A binder for this site on a TorD family molecular chaperone faces a mixed chemical problem. It must cover hydrophobic side chains spread over several helices and loops while accommodating the charged groups, many of them acidic, that lie among them.

Target sequence: MNARDDFADLPQDAAGRCGFYAALANAFTYEGAIDGPLKINGYAFNEAFDPSVNERACSLREGTYSGGDQSALFEELMRFYGFFGLGRKEQGEMPDHISIELEFMHFLNYQESLSGDDPAALASLALAQRDFIDRHLLRLVRGIQKGLHSDNPACTDLVSMTERFVSTELARLQAD

Starting minibinder, 72 residues: VPPEILERIKQGYLMFVIWFFRWTKRNHNDGDLSEEEIDEKAEKRAREIHQKLVDSGELEDMLTGKKELFKK

Modelled complex:
């Protein structure tokens, strides 16, 4: 029985994926994790993901795992966002935080759900999703997965499920 | 946003919450529950939590960009 790994339980359309990404983005924020549907314990969340609280915590920022120049990383991320008219909010989270990267995927699937059968829009959205996951989001998720030190099952399961979903999404987008 | 699309987005959000509780219950099940019992409990919990978010309006606000993470 492979029900826990069955891709048939994943959304099959852009609107469903849009909701999925919104839930993921919310779950990786402190308030969303605690007050949202997953009800993750706040101390466990901070111990898992906040290096200022726990030196061994996994950072939720891609820059930790990219190995390179943070300015170059931010420039590339802002090119993705800017292509779709999105800029960095003045007092918002850093552009390489997993919640922001997941929110971008939420936005792209939202736009796809509204695009009808406009082939140029759909092609542009599919390419952006594929390239963004391939270059940024999957590296971030896998960096978190490898670095995670948490005894809290909700934190470890959240990261595993995110990696499973994002890797499945890349496979879907490459098959197109 | 068309109401039909918004409802499908809400359903996708619910699918994730169901998947999370199903995954966690199966991953940490000591063998006391069948897969059908796990699925039933996970769905029940997920739908209860989801309904509260719908009733409060928080989910719609999140999904329609009232909690914007980007500058337009």

All structures and outcomes here come from computer predictions of the interface, and none has been checked by experiment. Each mutant is made from the working design, the best so far, and compared with it. Target residues are always labelled as such; all others belong to the binder.

Mutant 1 combines W19→M, R22→K and W23→T in helix 1. W19 lies against target L10, F20, M161 and F165, R22 pairs with target D9, and W23 hydrogen-bonds to target D157. Keep or toss?

Result: Either, since predicted binding is about the same; the working design stays. M19 retains much of the hydrophobic contact, which may offset losing the salt bridge and hydrogen bond.

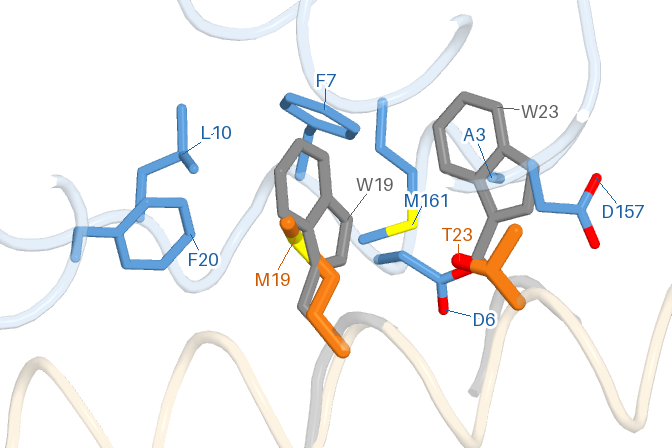
W19→M and W23→T near target F20, D157 and M161, with old side chains gray, new ones orange and target residues blue. Each close-up shows one of several predicted models, with close polar atoms joined by dashes; the discussion ignores those that don't recur across predictions.

Mutant 2 carries V1→F, R8→D and F21→L. Terminal V1 touches target Y110; in helix 1, R8 forms a salt bridge with target D13 and F21 grazes target P37 and L38. Is predicted binding increased, decreased or unchanged?

Result: Decreased. F1 and L21 keep similar neighbors, but D8 puts a negative charge beside target D13. Repulsion is a likely contributor, though it is not tested alone.

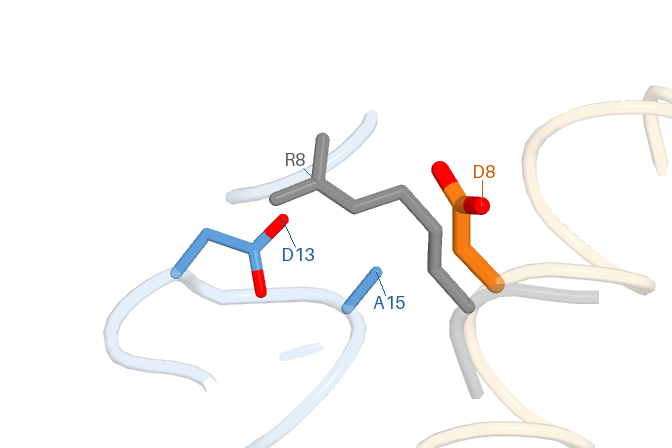
R8→D beside target D13 and A15.

Mutant 3 makes W23→H, L63→H and F70→Y. W23 bonds to target D157, L63 in helix 3 skims target H106, and F70 in the tail nestles among target Y81, L86, I100 and F104. The claim is that this mutant binds better: agree or disagree?

Result: Disagree; it is predicted to be about equal. H23 loses the hydrogen bond, while Y70 shifts toward target M78 and P95 and makes backbone bonds with target G87 and K89. The tail seems able to settle in another way.

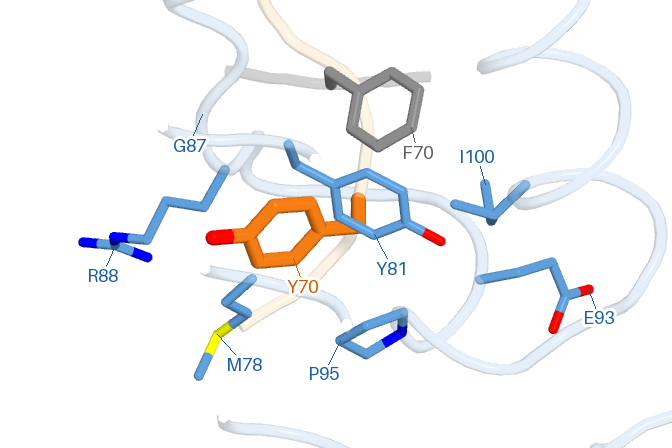
F70→Y near target M78, Y81 and P95, with the old binder laid onto the new pose.

Mutant 4 pairs G12→N with F21→Y in helix 1. G12 lightly touches target G16, G19 and F20, and F21 grazes target P37 and L38. Keep or toss?

Result: Toss; predicted binding worsens. N12 meets target G16 and bonds to the backbone of target A15, while Y21 stays peripheral. Partly burying an amide may cost more than that bond returns.

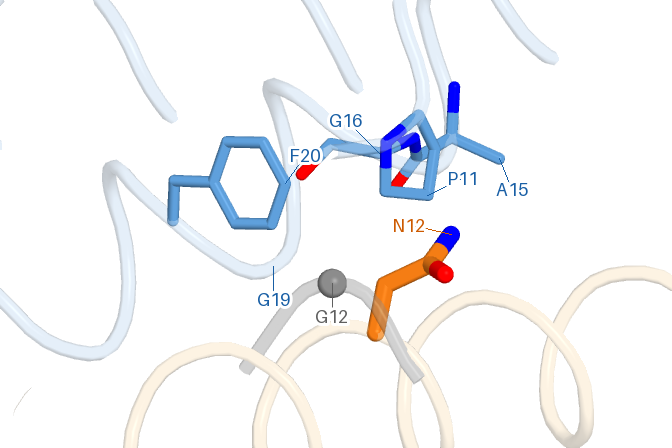
G12→N facing target A15, G16 and G19.

Mutant 5 introduces F16→Y and L69→Y. F16 in helix 1 sits among target F20, A23, L24 and L38, and L69 in the tail touches target I100 and E103. Does predicted binding rise, fall or hold?

Result: It falls. Both tyrosines keep the old neighbors, so the contacts offer little explanation. A hydroxyl in the nonpolar surroundings of position 16 is one possible cost.

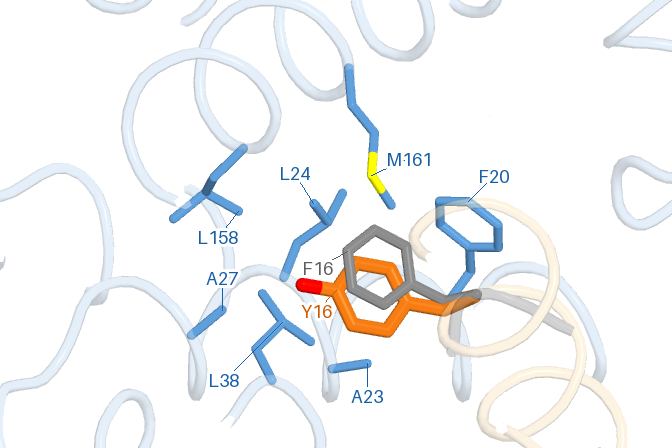
F16→Y among target F20, A23, L24 and L38.

Mutant 6 carries I9→M and E68→S. I9 in helix 1 rests on target A15, C18 and Y110, and E68 in the tail has a backbone hydrogen bond with target K89. Would you agree that this makes a better binder?

Result: Agree, it is predicted to bind better, and both replacements enter the working design. Their own contacts persist, while L63 gains a backbone bond with target H106, L69 reaches target S99 and K71 reaches target K89. Better seating of the tail may explain the gain, but neither replacement can be credited alone.

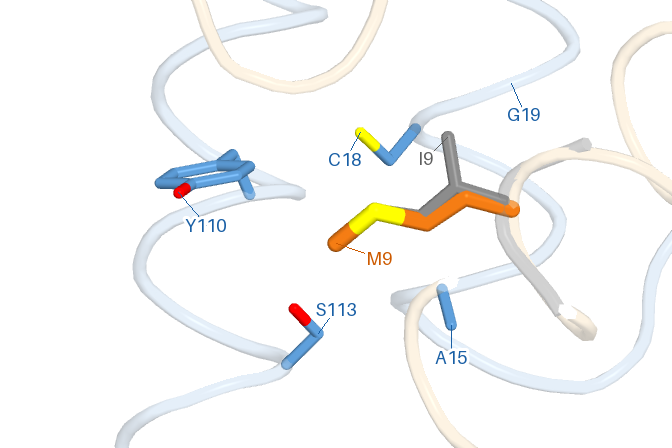
I9→M against target A15, C18 and Y110.

Mutant 7 makes N27→D and F70→I. N27 in helix 1 hydrogen-bonds to target D157, and F70 occupies the hydrophobic patch around target Y81. Keep or toss?

Result: Either; modelled binding is essentially unaffected, and the working design stays. D27 brings like charge near target D157, and I70 trades the patch for contact with target K89 and a backbone bond with target G87. New backbone bonding in the tail may compensate.

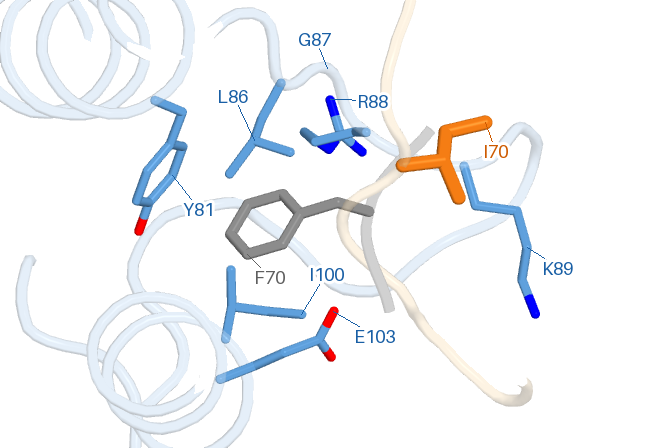
F70→I near target Y81, G87 and K89.

Mutant 8 combines R8→W, T24→R and F70→M. R8 pairs with target D13, T24 in helix 1 just reaches target D157, and F70 touches the patch that includes target F104. Is predicted binding increased, decreased or unchanged?

Result: Decreased. W8 rests on target A15 without the salt bridge, R24 touches target D157, and M70 no longer reaches target F104. The L63 bond with target H106 also goes, so several losses may add up.

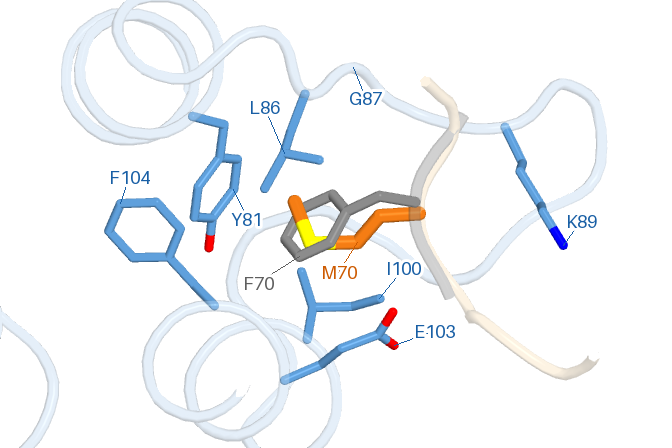
F70→M among target Y81, L86, I100 and F104.

Mutant 9 carries M15→Y and E35→Y. M15 in helix 1 contacts target D9, L10, P11 and F20, while E35 in helix 2 has no lasting target partner. The claim is stronger binding: agree or disagree?

Result: Disagree; the prediction is about equal. Y15 keeps target P11 and F20, and Y35 reaches target M1, so small gains and losses may cancel.

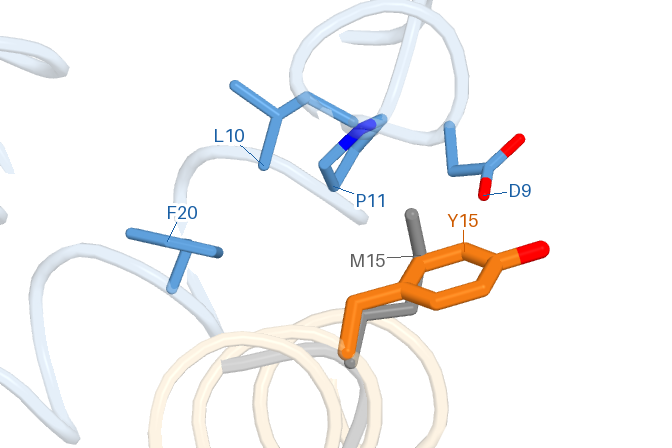
M15→Y beside target D9, L10, P11 and F20.

Mutant 10 pairs G12→N with L63→D. G12 faces the target helix around G16, and L63 has its backbone bond with target H106. Keep or toss?

Result: Toss; predicted binding is far worse. N12 presses against target P11 and G16, and D63 loses steady contact with the target. Asparagine at 12 again accompanies a decline, and putting an acid in place of leucine may deepen it.

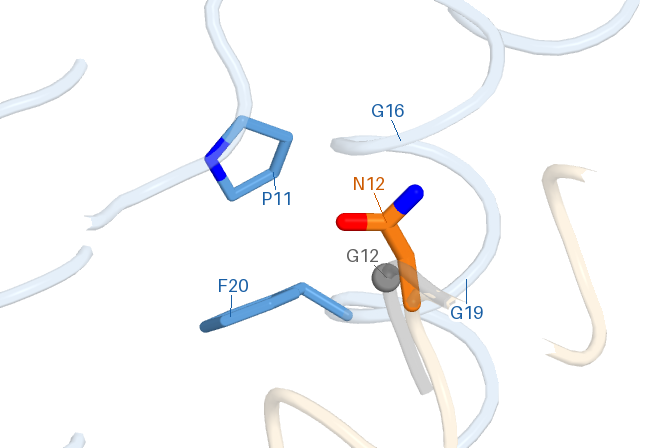
G12→N near target P11, G16 and F20.

Mutant 11 makes G12→H and L69→R. G12 skims target G16, G19 and F20, and L69 lies against target S99, I100 and E103. Does predicted binding rise, fall or hold?

Result: It rises, and both replacements join the working design. H12 contacts target P11, G16 and F20. R69 still touches target I100, while adding hydrogen bonds to target S99 and a salt bridge with target E103. Arginine's long stem and charged tip plausibly suit this mixed surface, though its effect is not isolated.

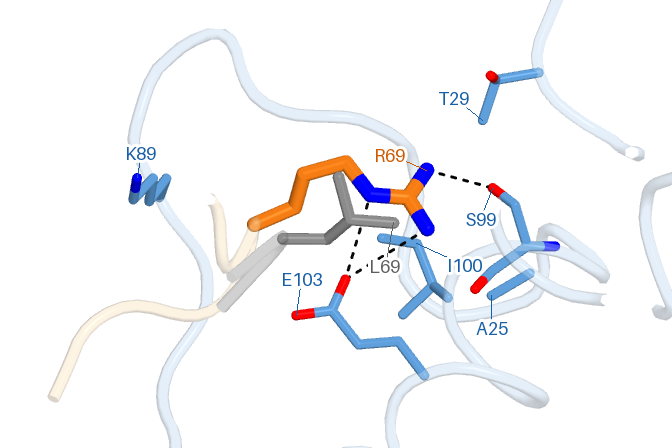
L69→R beside target S99, I100 and E103.

Mutant 12 combines H12→G, V17→L and W19→L in helix 1. H12 touches target P11, G16 and F20; V17 meets target P37 and L38; W19 covers target D6, F7, F20 and M161. Would you agree that this binds better?

Result: Agree, computed binding improves, and this becomes the working design. L17 keeps target P37 and L19 keeps the tryptophan's partners. With glycine back at 12, I5 regains target L114 and M15 regains target L10 and P11. The helix may fit better with less bulk at 12 and 19.

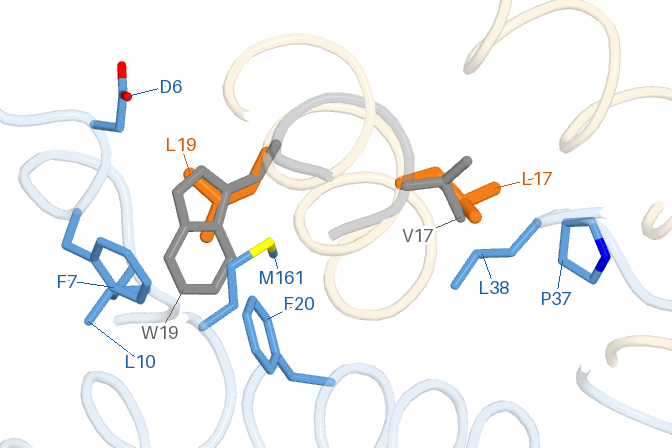
W19→L and V17→L near target F7, F20, P37 and M161.

Mutant 13 carries R8→Y and R22→E. R8 pairs with target D13, and R22 now sits near the like charge of target R4. Keep or toss?

Result: Either; predicted binding hardly moves, and the working design stays. Y8 only brushes the target, E22 has no steady partner, and R69 switches its salt bridge from target E103 to target E93. Relief of repulsion at 22 may balance the lost pairing at 8.

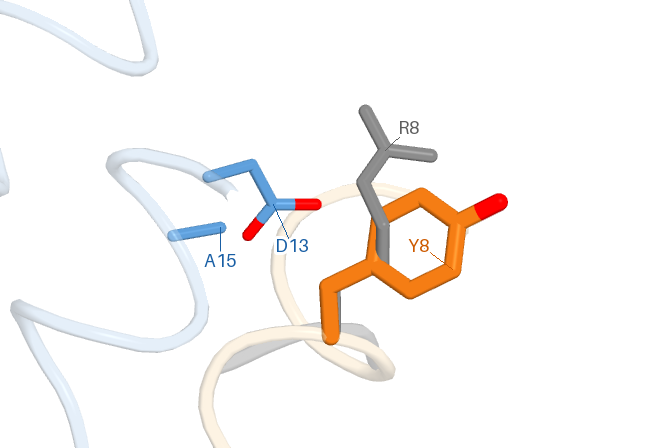
R8→Y beside target D13 and A15.

Mutant 14 makes Y13→F and L63→V. Y13 in helix 1 lies across target G19, A22, A23 and P37, and L63 bonds with target H106. Is predicted binding increased, decreased or unchanged?

Result: Essentially unchanged. F13 keeps most of the ring's contacts and V63 keeps the backbone bond, suggesting that neither the hydroxyl nor leucine's exact shape is needed.

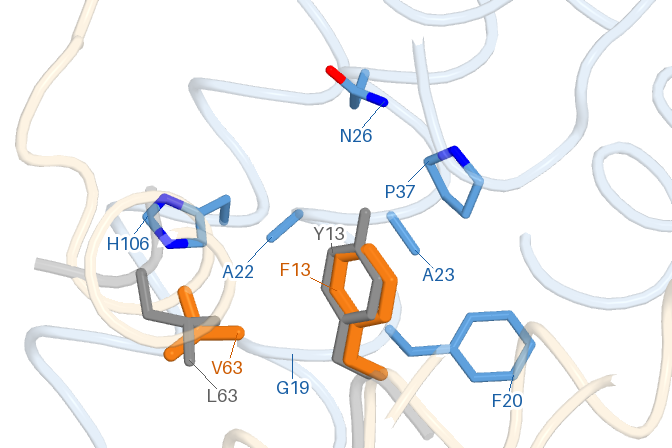
Y13→F and L63→V near target A23, P37 and H106.

Mutant 15 pairs W23→I with F70→L. W23 touches target F7 and M161 and bonds to target D157, while F70 fills the patch around target Y81. The claim is a better binder: agree or disagree?

Result: Disagree; modelled binding is about equal. I23 loses the hydrogen bond, but both new side chains preserve most of the nonpolar contact, which apparently does not require aromatic rings.

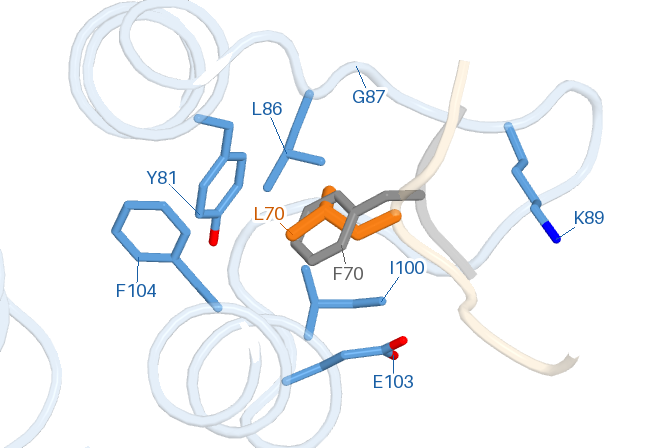
F70→L among target Y81, L86, I100 and F104.

Mutant 16 introduces F16→R and D39→F. F16 is surrounded by target F20, A23, L24, L38 and M161, and D39 in helix 2 forms a salt bridge with target R4. Keep or toss?

Result: Either; predicted binding is about the same, and the working design stays. F39 only grazes target D5. R16 turns toward target F7, L10 and R17 and bonds to the backbone of target P11 and G16, which may spare it the cost of burying an unpartnered charge.

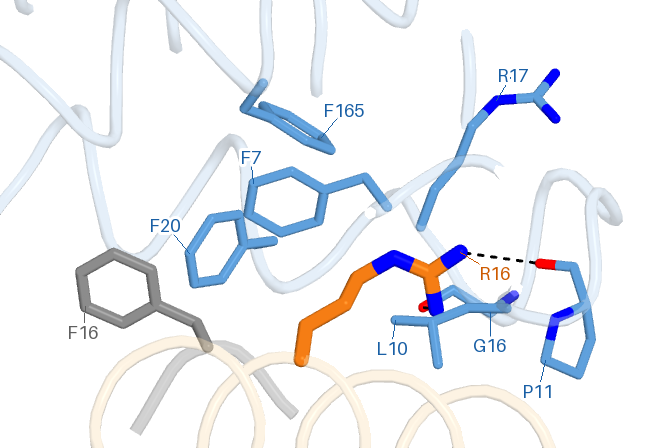
F16→R near target F7, P11, G16 and R17.

The best design overall is mutant 12, which differs from the start by I9→M, V17→L, W19→L, E68→S and L69→R. It is predicted to bind far better than the start, with a confidently modelled interface.

Its sequence: VPPEILERMKQGYLMFLILFFRWTKRNHNDGDLSEEEIDEKAEKRAREIHQKLVDSGELEDMLTGKKSRFKK

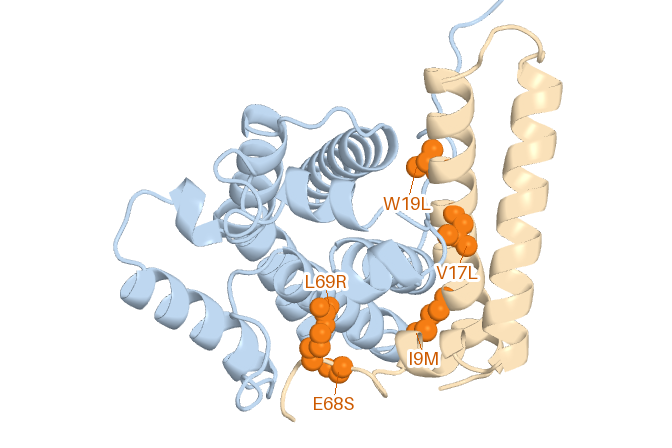
The whole final complex, with the target pale blue, the binder pale orange and side chains that differ from the start as orange spheres.

For this target, the predictions favor a largely hydrophobic face on helix 1. M9 lies by target C18 and Y110, Y13 and L17 cover target P37, and F16, L19 and F20 gather around target M161. Large rings are not needed throughout: leucine serves at 19, and smaller residues are tolerated at 23. Polar groups flank this face, with R8 pairing with target D13 and W23, T24, N27 and H28 bonding to target D157.

In the tail, the favored arrangement has serine at 68, arginine at 69 beside target S99 and E103, and backbone bonds to target G87 and K89. Phenylalanine or leucine at 70 covers the patch around target Y81, while tyrosine and isoleucine are tolerated in other poses.

The predictions favor glycine at 12, although histidine can be accommodated, and argue against asparagine there. They also suggest avoiding aspartate at 8 or 63, tyrosines at 16 and 69 together, and the combination of W8, R24 and M70. Because every mutant carries several replacements, each of these preferences remains an inference.